# Substitutions in a minibinder against ribonuclease H

The target was ribonuclease H from Buchnera aphidicola subsp. Schizaphis graminum.

Target sequence: MLKLVKMFSDGSCLGNPGSGGYGTILRYKLHEKILTSGFFLTTNNRMELMGVICGLESLKESCIVEITIDSQYVKQGITNWIATWEKKKWKTTKKKLIKNLDLWLRINAVIKNHHITWFWVKAHMGHLENERCDKIARQSAQSPSVKDFFYENNFYQNKNL

Starting binder: QPRISPAERRDLQGLRKSTQTILDLAEAELASGDESEEDVAYDRYAVRFARGNIAMVDEELAQ

Predicted structure:
């Protein structure tokens, strides 16, 4: 019998690009776990992805996971883009890398380990858990401690091609 | 006492795994021998970039 985990996640970035962070809350029965990290130089979209990825990767076994987020970027990737990208072996027709490819590969791998239901919500519509995640993400963005190596090395803005 | 937190280590390990996937994809494409000059240049860049990132991540993980 698989555990039912509720996940809430949000990302924040001070400037875009800029210092960023994510806040993720995992809930199992009455137990709660908070995951957060702050990054020196990143983007809002990367933090929205990171929050979901880190939440799912923290699970030690296959779970039923109900994910509540307000990210249109994550929604578009999960519902539309990943299937096409996988079919095309993660390459575009013009040989440009997919933006945030590192994180899309991570999320695609980890979602296959779980039974996920997505709840796509609108920001500022009274979702207390997501408001709490937003606060956590903003706090981590204000006190960054981790380098977003893939983003900072400018892979997506190839200076040598 | 470790210089990186458990959360930072987890993030670095995740990044390493995804960058390795990019490297593996690029190397497989190069080995196929069925690529245009532009495709070869792109894949060679991807290999160089991925190897550099993995080396930097591994250096951080070793601390």
């Amino acid at each position: 019998m698989l555990k039912l985990v509720k996940m809430f996640s949000d990302g924040s970035c001070l400037g875009n690009p800029g210092s960023g962070g994510y806040g993720t809350i995992l809930r199992y029965k009455l137990h709660e776990k908070i995951l957060t990290s702050g990054f020196f130089l990143t983007t809002n979209n990367r933090m929205e992805l990171m929050g979901v990825i880190c939440g799912l990767e923290s699970l030690k076994e296959s779970c039923i996971v109900e994910i509540t987020i307000d990210s249109q970027y994550v929604k578009q990737g999960i519902t539309n883009w990943i299937a096409t990208w996988e079919k095309k072996k993660w390459k575009t027709t013009k040989k440009k890398l997919i933006k945030n490819l590192d994180l899309w590969l991570r999320i695609n791998a980890v979602i296959k380990n779980h039974h996920i239901t997505w709840f796509w919500v609108k920001a500022h519509m009274g979702h207390l858990e997501n408001e709490r995640c937003d606060k956590i993400a903003r706090q981590s963005a204000q006190s960054p401690s981790v380098k977003d190596f893939f983003y900072e090395n400018n892979f997506y803005q190839n200076k040598n091609l | 006492q470790p210089r990186i937190s458990p959360a930072e280590r987890r993030d670095l390990q995740g990044l390493r795994k995804s960058t390795q996937t990019i490297l593996d994809l690029a190397e497989a494409e190069l080995a196929s021998g069925d690529e245009s000059e532009e495709d070869v240049a792109y894949d060679r860049y991807a290999v160089r970039f991925a190897r550099g990132n993995i080396a930097m991540v591994d250096e951080e993980l070793a601390q």

All structures were modeled, so every binding effect here is a prediction rather than a measurement.

## Around the target's Phe149 and Phe150

With Ile22Asn/Tyr42Trp/Met56Val installed, the binder was predicted to be far inferior to the starting baseline. Ile22 had rested against target Leu101, Leu105 and Phe150, Tyr42 against target Lys95 and Leu97, and Met56 against target Phe149. The variant had no reliable pose. A polar asparagine probably suited that hydrophobic patch poorly, though any of the three substitutions could have contributed.

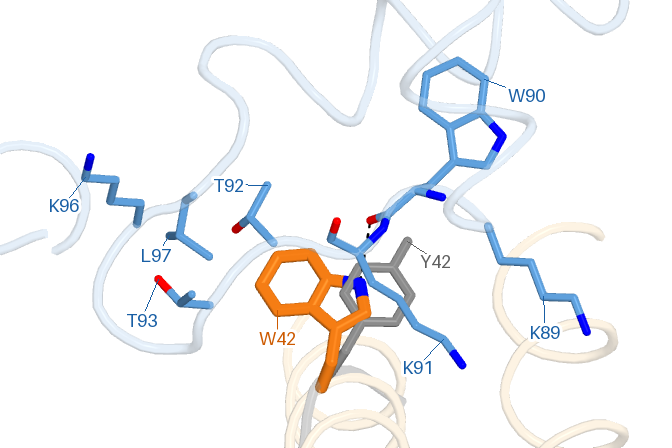
Tyr42Trp near target Trp90, Lys91 and Leu97, with the old binder overlaid on the new pose (old side chain gray, new orange, target blue). Dashes in these pictures mark polar contacts in a single prediction; the text goes by what most predictions agree on, which may be fewer bonds.

Engineered into the baseline alone, Met56Leu loosened predicted binding. Methionine had touched target Phe149, whereas the leucine variant could not be placed with confidence. Keeping the side chain hydrophobic was apparently not enough in this background.

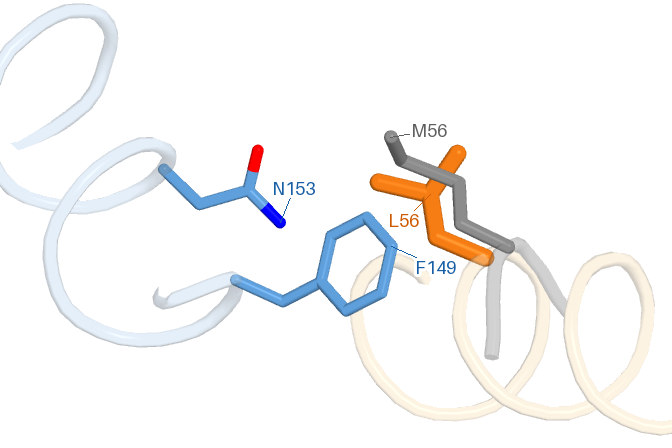
Met56Leu beside target Phe149 and Asn153.

Introduced into the binder, Thr19Tyr was a large predicted improvement and became the baseline. Threonine had only grazed target Phe150, while tyrosine packed against it, plausibly helped by its larger aromatic surface. On the second helix, binder Tyr42 and Tyr45 gained hydrogen bonds to the backbones of target Leu97 and Phe155, respectively.

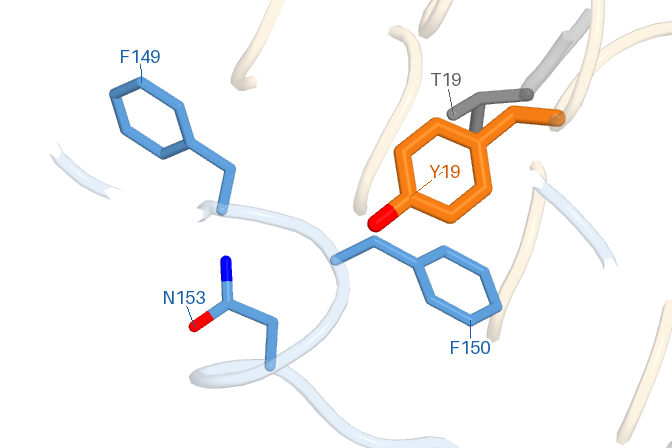
Thr19Tyr beside target Phe149, Phe150 and Asn153.

## Along the binder's first helix

Grafting Asp11Trp/Leu25Asp/Glu38Asp onto the baseline greatly loosened its predicted grip and left the pose uncertain. Asp11 had formed a salt bridge with target Arg106, and Leu25 had lain against target Lys89 and Trp90. Glu38 had no steady partner, so losing the charge pair or putting a charge beside the target's tryptophan seemed likelier causes.

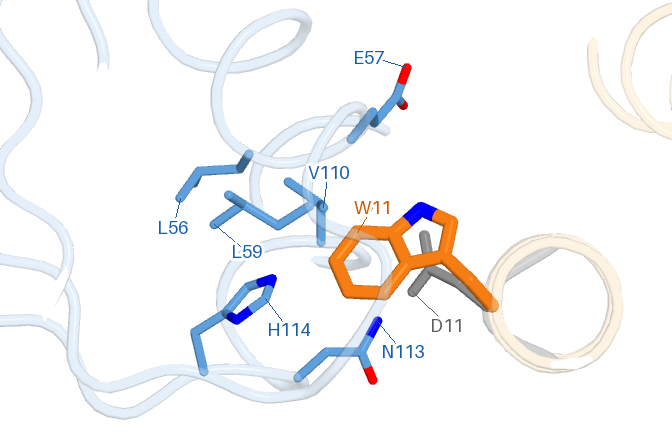
Asp11Trp near target Leu56, Glu57 and Val110, with the old binder overlaid on the new pose.

With Glu8Lys/Tyr19Val/Glu60Gln in place, predicted binding was weaker. Val19 still reached target Phe150, but Lys8 lost the contact with target Val146, and Gln60 the one with target Phe149. Loosening both ends of the binder may have mattered, although the effects were not separated.

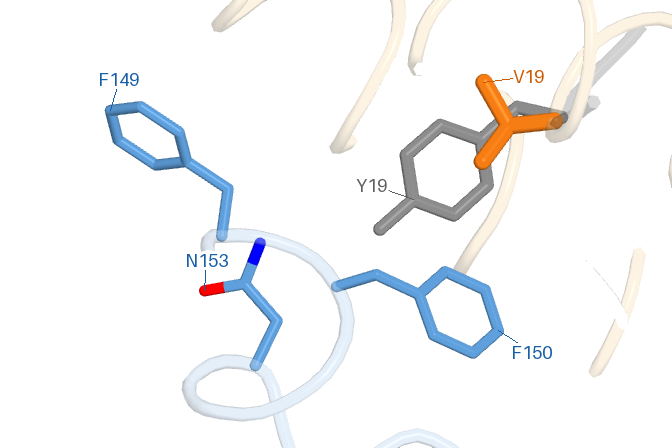
Tyr19Val beside target Phe149, Phe150 and Asn153.

Built into the baseline, Tyr19Leu/Thr21Leu/Tyr42Gln weakened modeled binding. Leu19 scarcely reached target Phe150, while Leu21 kept the contact with target Leu105. Tyr42 had packed against target Lys95, Lys96 and Phe155; glutamine instead touched target Lys91 and hydrogen-bonded to the target backbone at Lys96 rather than Leu97. Removing two aromatic rings plausibly cost useful packing.

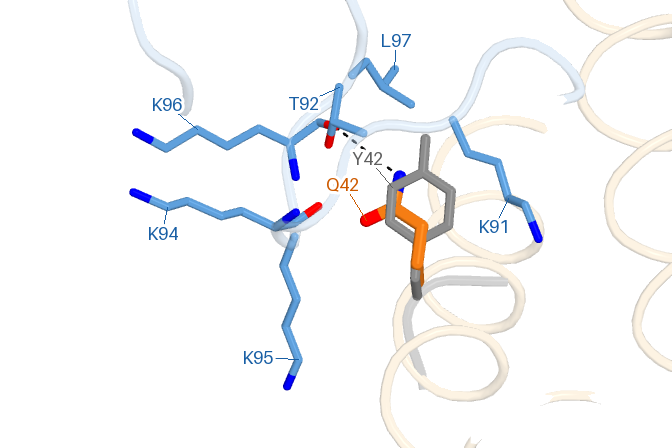
Tyr42Gln near target Lys91, Lys96 and Leu97, with the old binder overlaid on the new pose.

Introduced together, Glu8Arg/Glu29Phe/Met56Leu gave a slight predicted improvement and were carried forward. Arg8 stayed against target Val146 and added a hydrogen bond to the target's Lys147 backbone. Phe29 kept the packing on target Lys91, whose salt bridge passed to binder Glu35. Leu56 left target Phe149 and only brushed Asn153. Since Met56Leu alone had hurt earlier, the other substitutions or the changed background may have compensated.

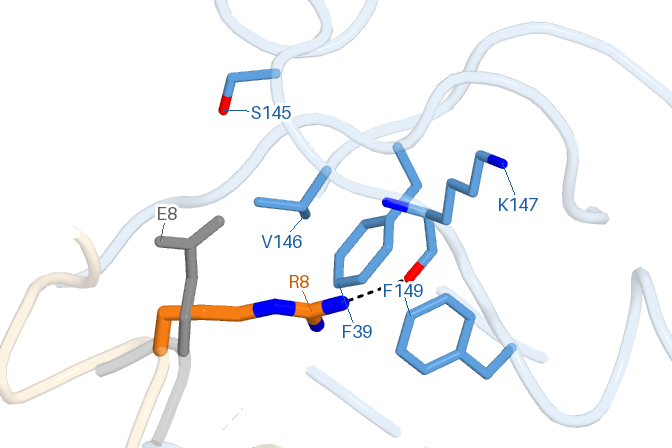
Glu8Arg beside target Ser145, Val146 and Lys147.

Adding Ser18Tyr to this baseline sharply loosened its predicted grip, and no dependable pose emerged. Serine had sat against target Asp102 and hydrogen-bonded to its backbone. Such a close approach probably left no room for an aromatic ring.

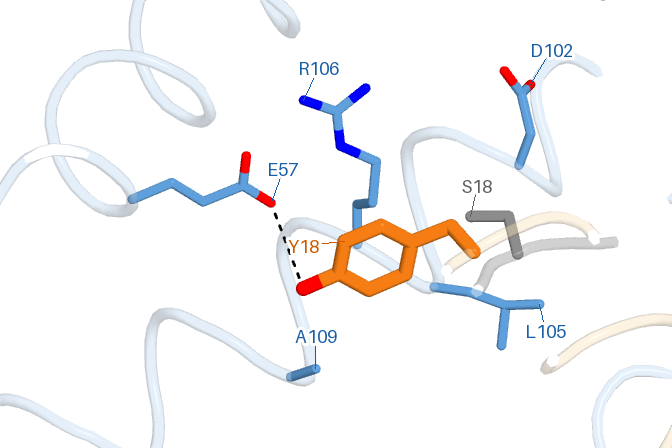
Ser18Tyr beside target Asp102, Leu105 and Arg106.

## Facing the target's C-terminal region

With Tyr45Asp installed, the binder was predicted to be about equivalent, and the baseline stayed. Tyrosine had touched target Phe155, Asn158 and Leu161 and hydrogen-bonded to the Phe155 backbone. Aspartate kept only the Phe155 packing, while binder Asp39 gained a possibly compensating salt bridge to target Lys95.

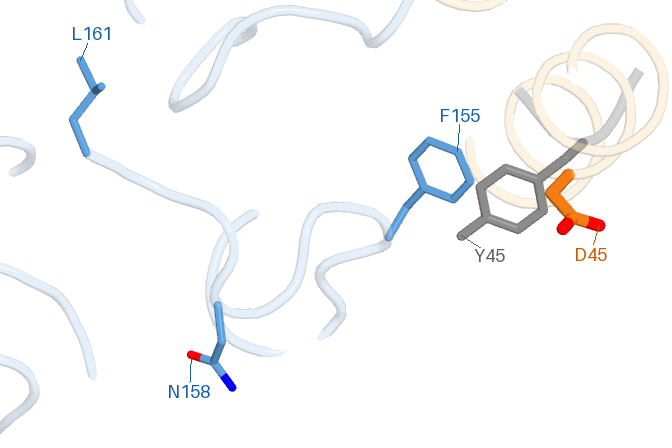
Tyr45Asp beside target Phe155, Asn158 and Leu161.

Engineered into the baseline, Tyr45Leu roughly preserved predicted binding and was not kept. Leucine exchanged the tyrosine's contacts for one with target Tyr156. Tolerance of both an acid and an aliphatic side chain suggested that this position demanded little.

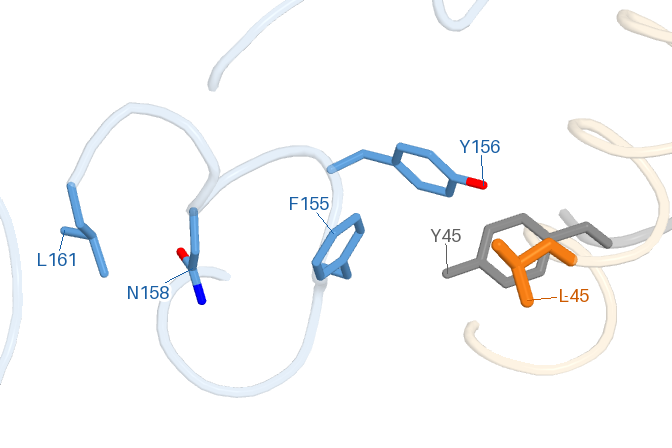
Tyr45Leu beside target Phe155, Tyr156 and Asn158.

Introduced into this binder, the reversion Tyr19Thr was a predicted improvement and set a new baseline. Threonine again only skimmed target Phe150, but binder Ser18, Ile22 and Asp39 gained contacts with target Arg106, Asp102 and Thr93, respectively. The local contacts did not explain why tyrosine had helped before and threonine helped now. The preference apparently depended on the intervening substitutions at binder positions 8, 29 and 56.

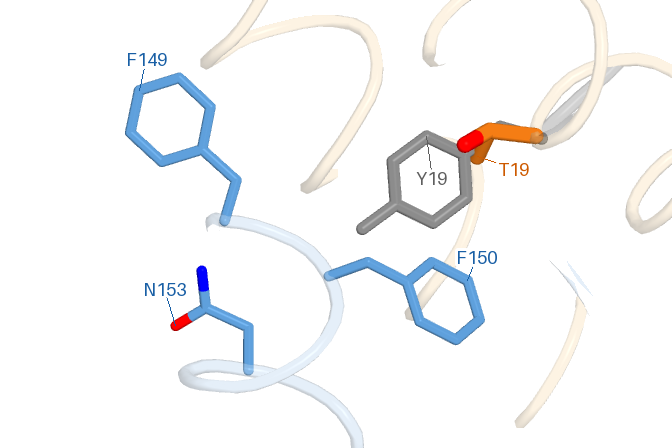
Tyr19Thr beside target Phe149, Phe150 and Asn153.

## Charged patches and neighboring contacts

Grafting Asp11Gln onto the baseline greatly weakened its predicted hold and left no trustworthy pose. Aspartate had paired with target Arg106, and a neutral amide cannot make that salt bridge. As a lone substitution, this pointed to the negative charge more clearly than the earlier tryptophan variant had.

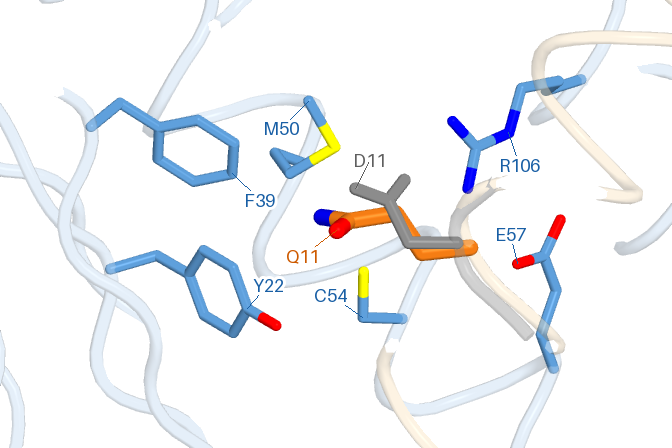
Asp11Gln beside target Phe39, Glu57 and Arg106.

With Asp39Tyr installed, the design was an inferior binder in the prediction. Aspartate had touched target Thr93, whereas tyrosine lay against target Lys95 and hydrogen-bonded to both residues' backbones. However, binder Tyr42 lost its packing on target Thr92, Thr93 and Lys94, so the new bonds may have come at a neighbor's expense.

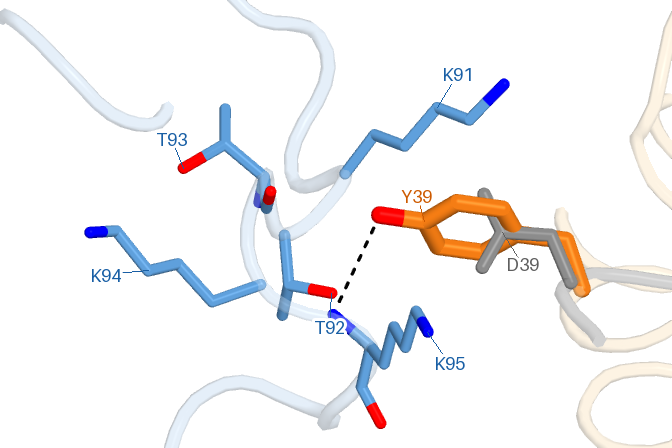
Asp39Tyr beside target Thr93, Lys94 and Lys95.

Built into the baseline, Phe29Glu/Asn53Val/Leu56Met left computed binding about the same and was not retained. Unlike phenylalanine, Glu29 made no steady contact with target Lys91. Val53 settled against target Phe150 and Asn153, and Met56 against target Phe149 and Asn153, where both predecessors had made only glancing contact. Gains and losses may have canceled.

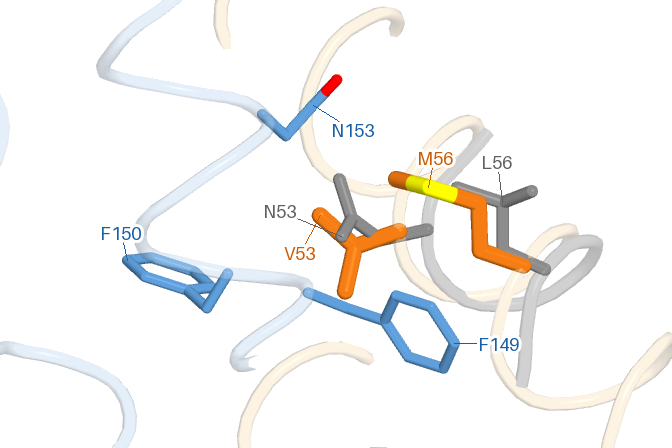
Asn53Val and Leu56Met beside target Phe149, Phe150 and Asn153.

Introduced alone, Gly14Glu was a setback for predicted binding. Glycine had hardly touched target Glu57 and Arg106. Glutamate reached both but brought its negative charge close to that of Glu57, and repulsion probably outweighed the added packing.

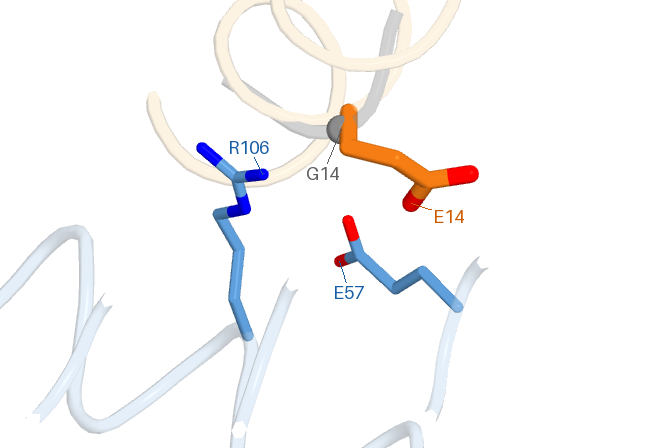
Gly14Glu beside target Glu57 and Arg106.

Adding Arg8Gln/Thr21Ile/Leu56Met to the baseline loosened its modeled grip by a wide margin. Gln8 stayed on target Val146 but lost the hydrogen bond to the target's Lys147 backbone. Ile21 still met target Leu105, and Met56 made fuller contact with target Phe149 and Asn153. Elsewhere, binder Leu15, Ser18 and Ile22 each lost some packing, so the first helix may have shifted, but no single substitution could be blamed.

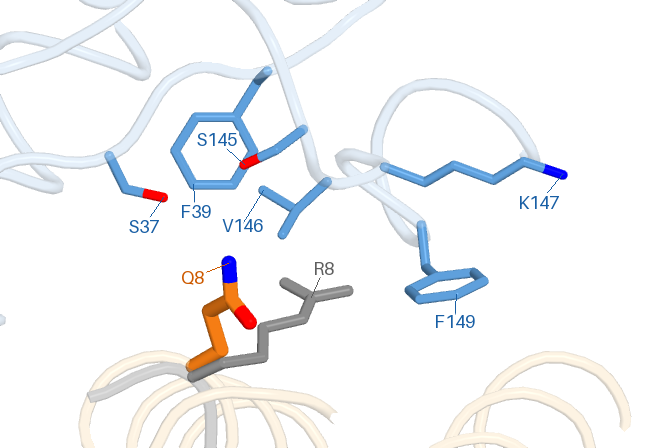
Arg8Gln beside target Val146, Lys147 and Phe149.

## The second helix and the target's Leu97

With Tyr45Asp/Ala46Val/Asn53Val installed, the binder was predicted to be slightly superior and became the baseline. Asp45 kept the contact with target Phe155 but not Tyr156. Val46 reached target Leu97, where alanine had lacked a steady partner, and Val53 packed against target Phe149 and Phe150, which asparagine had only grazed. Modest added hydrophobic bulk plausibly helped, though neither valine was tested alone.

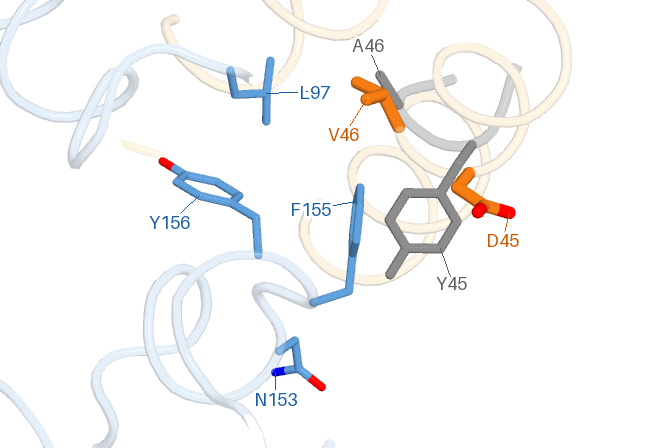
Tyr45Asp and Ala46Val beside target Leu97, Phe155 and Tyr156.

Engineered into that baseline, Gly14Glu/Phe29Tyr/Val46Trp loosened predicted binding. Tyr29 stayed on target Lys91 and added a hydrogen bond to the target's Lys89 backbone, while Trp46 extended from target Leu97 to Phe150 and Leu161. Glu14 again approached the like-charged target Glu57. Having hurt alone, it was the likeliest cause, which left the value of the two aromatic substitutions unresolved.

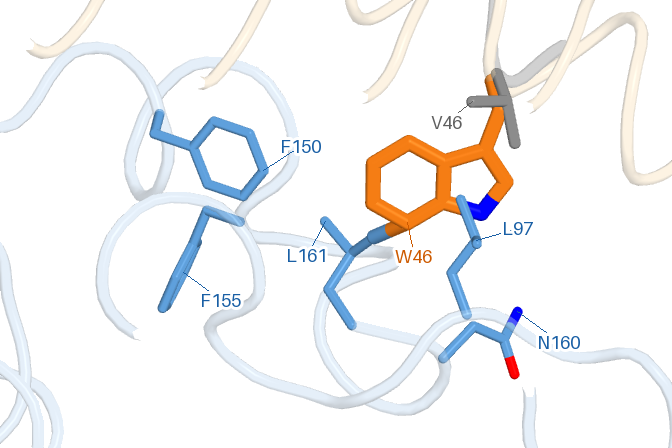
Val46Trp beside target Leu97, Phe150 and Leu161.

## The interface as a whole

The best design carried Glu8Arg/Glu29Phe/Tyr45Asp/Ala46Val/Asn53Val/Met56Leu. It was predicted to bind far better than the starting binder, with a confidently modeled interface.

Final binder: QPRISPARRRDLQGLRKSTQTILDLAEAFLASGDESEEDVAYDRDVVRFARGVIALVDEELAQ

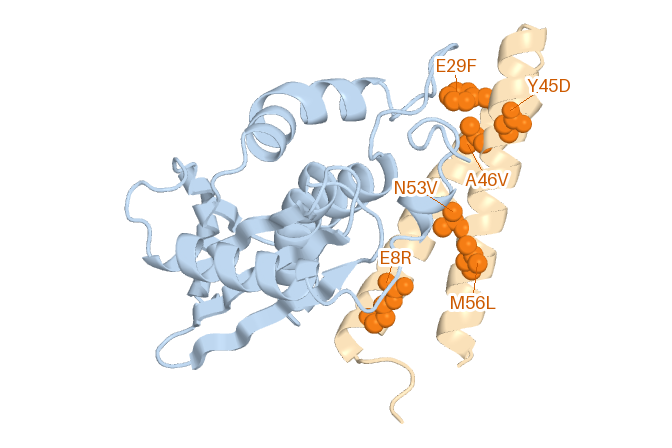
The final complex, with the target pale blue, the binder pale orange and side chains that differ from the start as orange spheres.

On the binder's first helix, the predictions most clearly favored an acid at position 11 to pair with target Arg106 and a small hydrogen-bonding serine at 18 against target Asp102. Around them, binder Leu12, Leu15, Thr21 and Ile22 covered the hydrophobic surface formed by target Leu101, Leu105, Phe149 and Phe150. Binder Arg8 reached the target's Lys147 backbone and binder Phe29 lay on target Lys91, although both were tested only in combinations.

On the second helix, the favored design used Tyr42 against the target's Lys95 to Leu97 loop, Val46 on target Leu97, and Phe49, Val53 and Leu56 across the target's phenylalanines. The case for binder Leu12, Leu15 and Phe49 rested on contacts alone, since they were never varied. Binder position 45 was permissive, while the choice at 19, and possibly 56, depended on the background.

The predictions argued against neutralizing binder Asp11, putting a bulky ring at 18, placing an acid at 14 beside target Glu57, or using tyrosine at 39. More tentatively, they disfavored polar replacements for binder Ile22 and Leu25.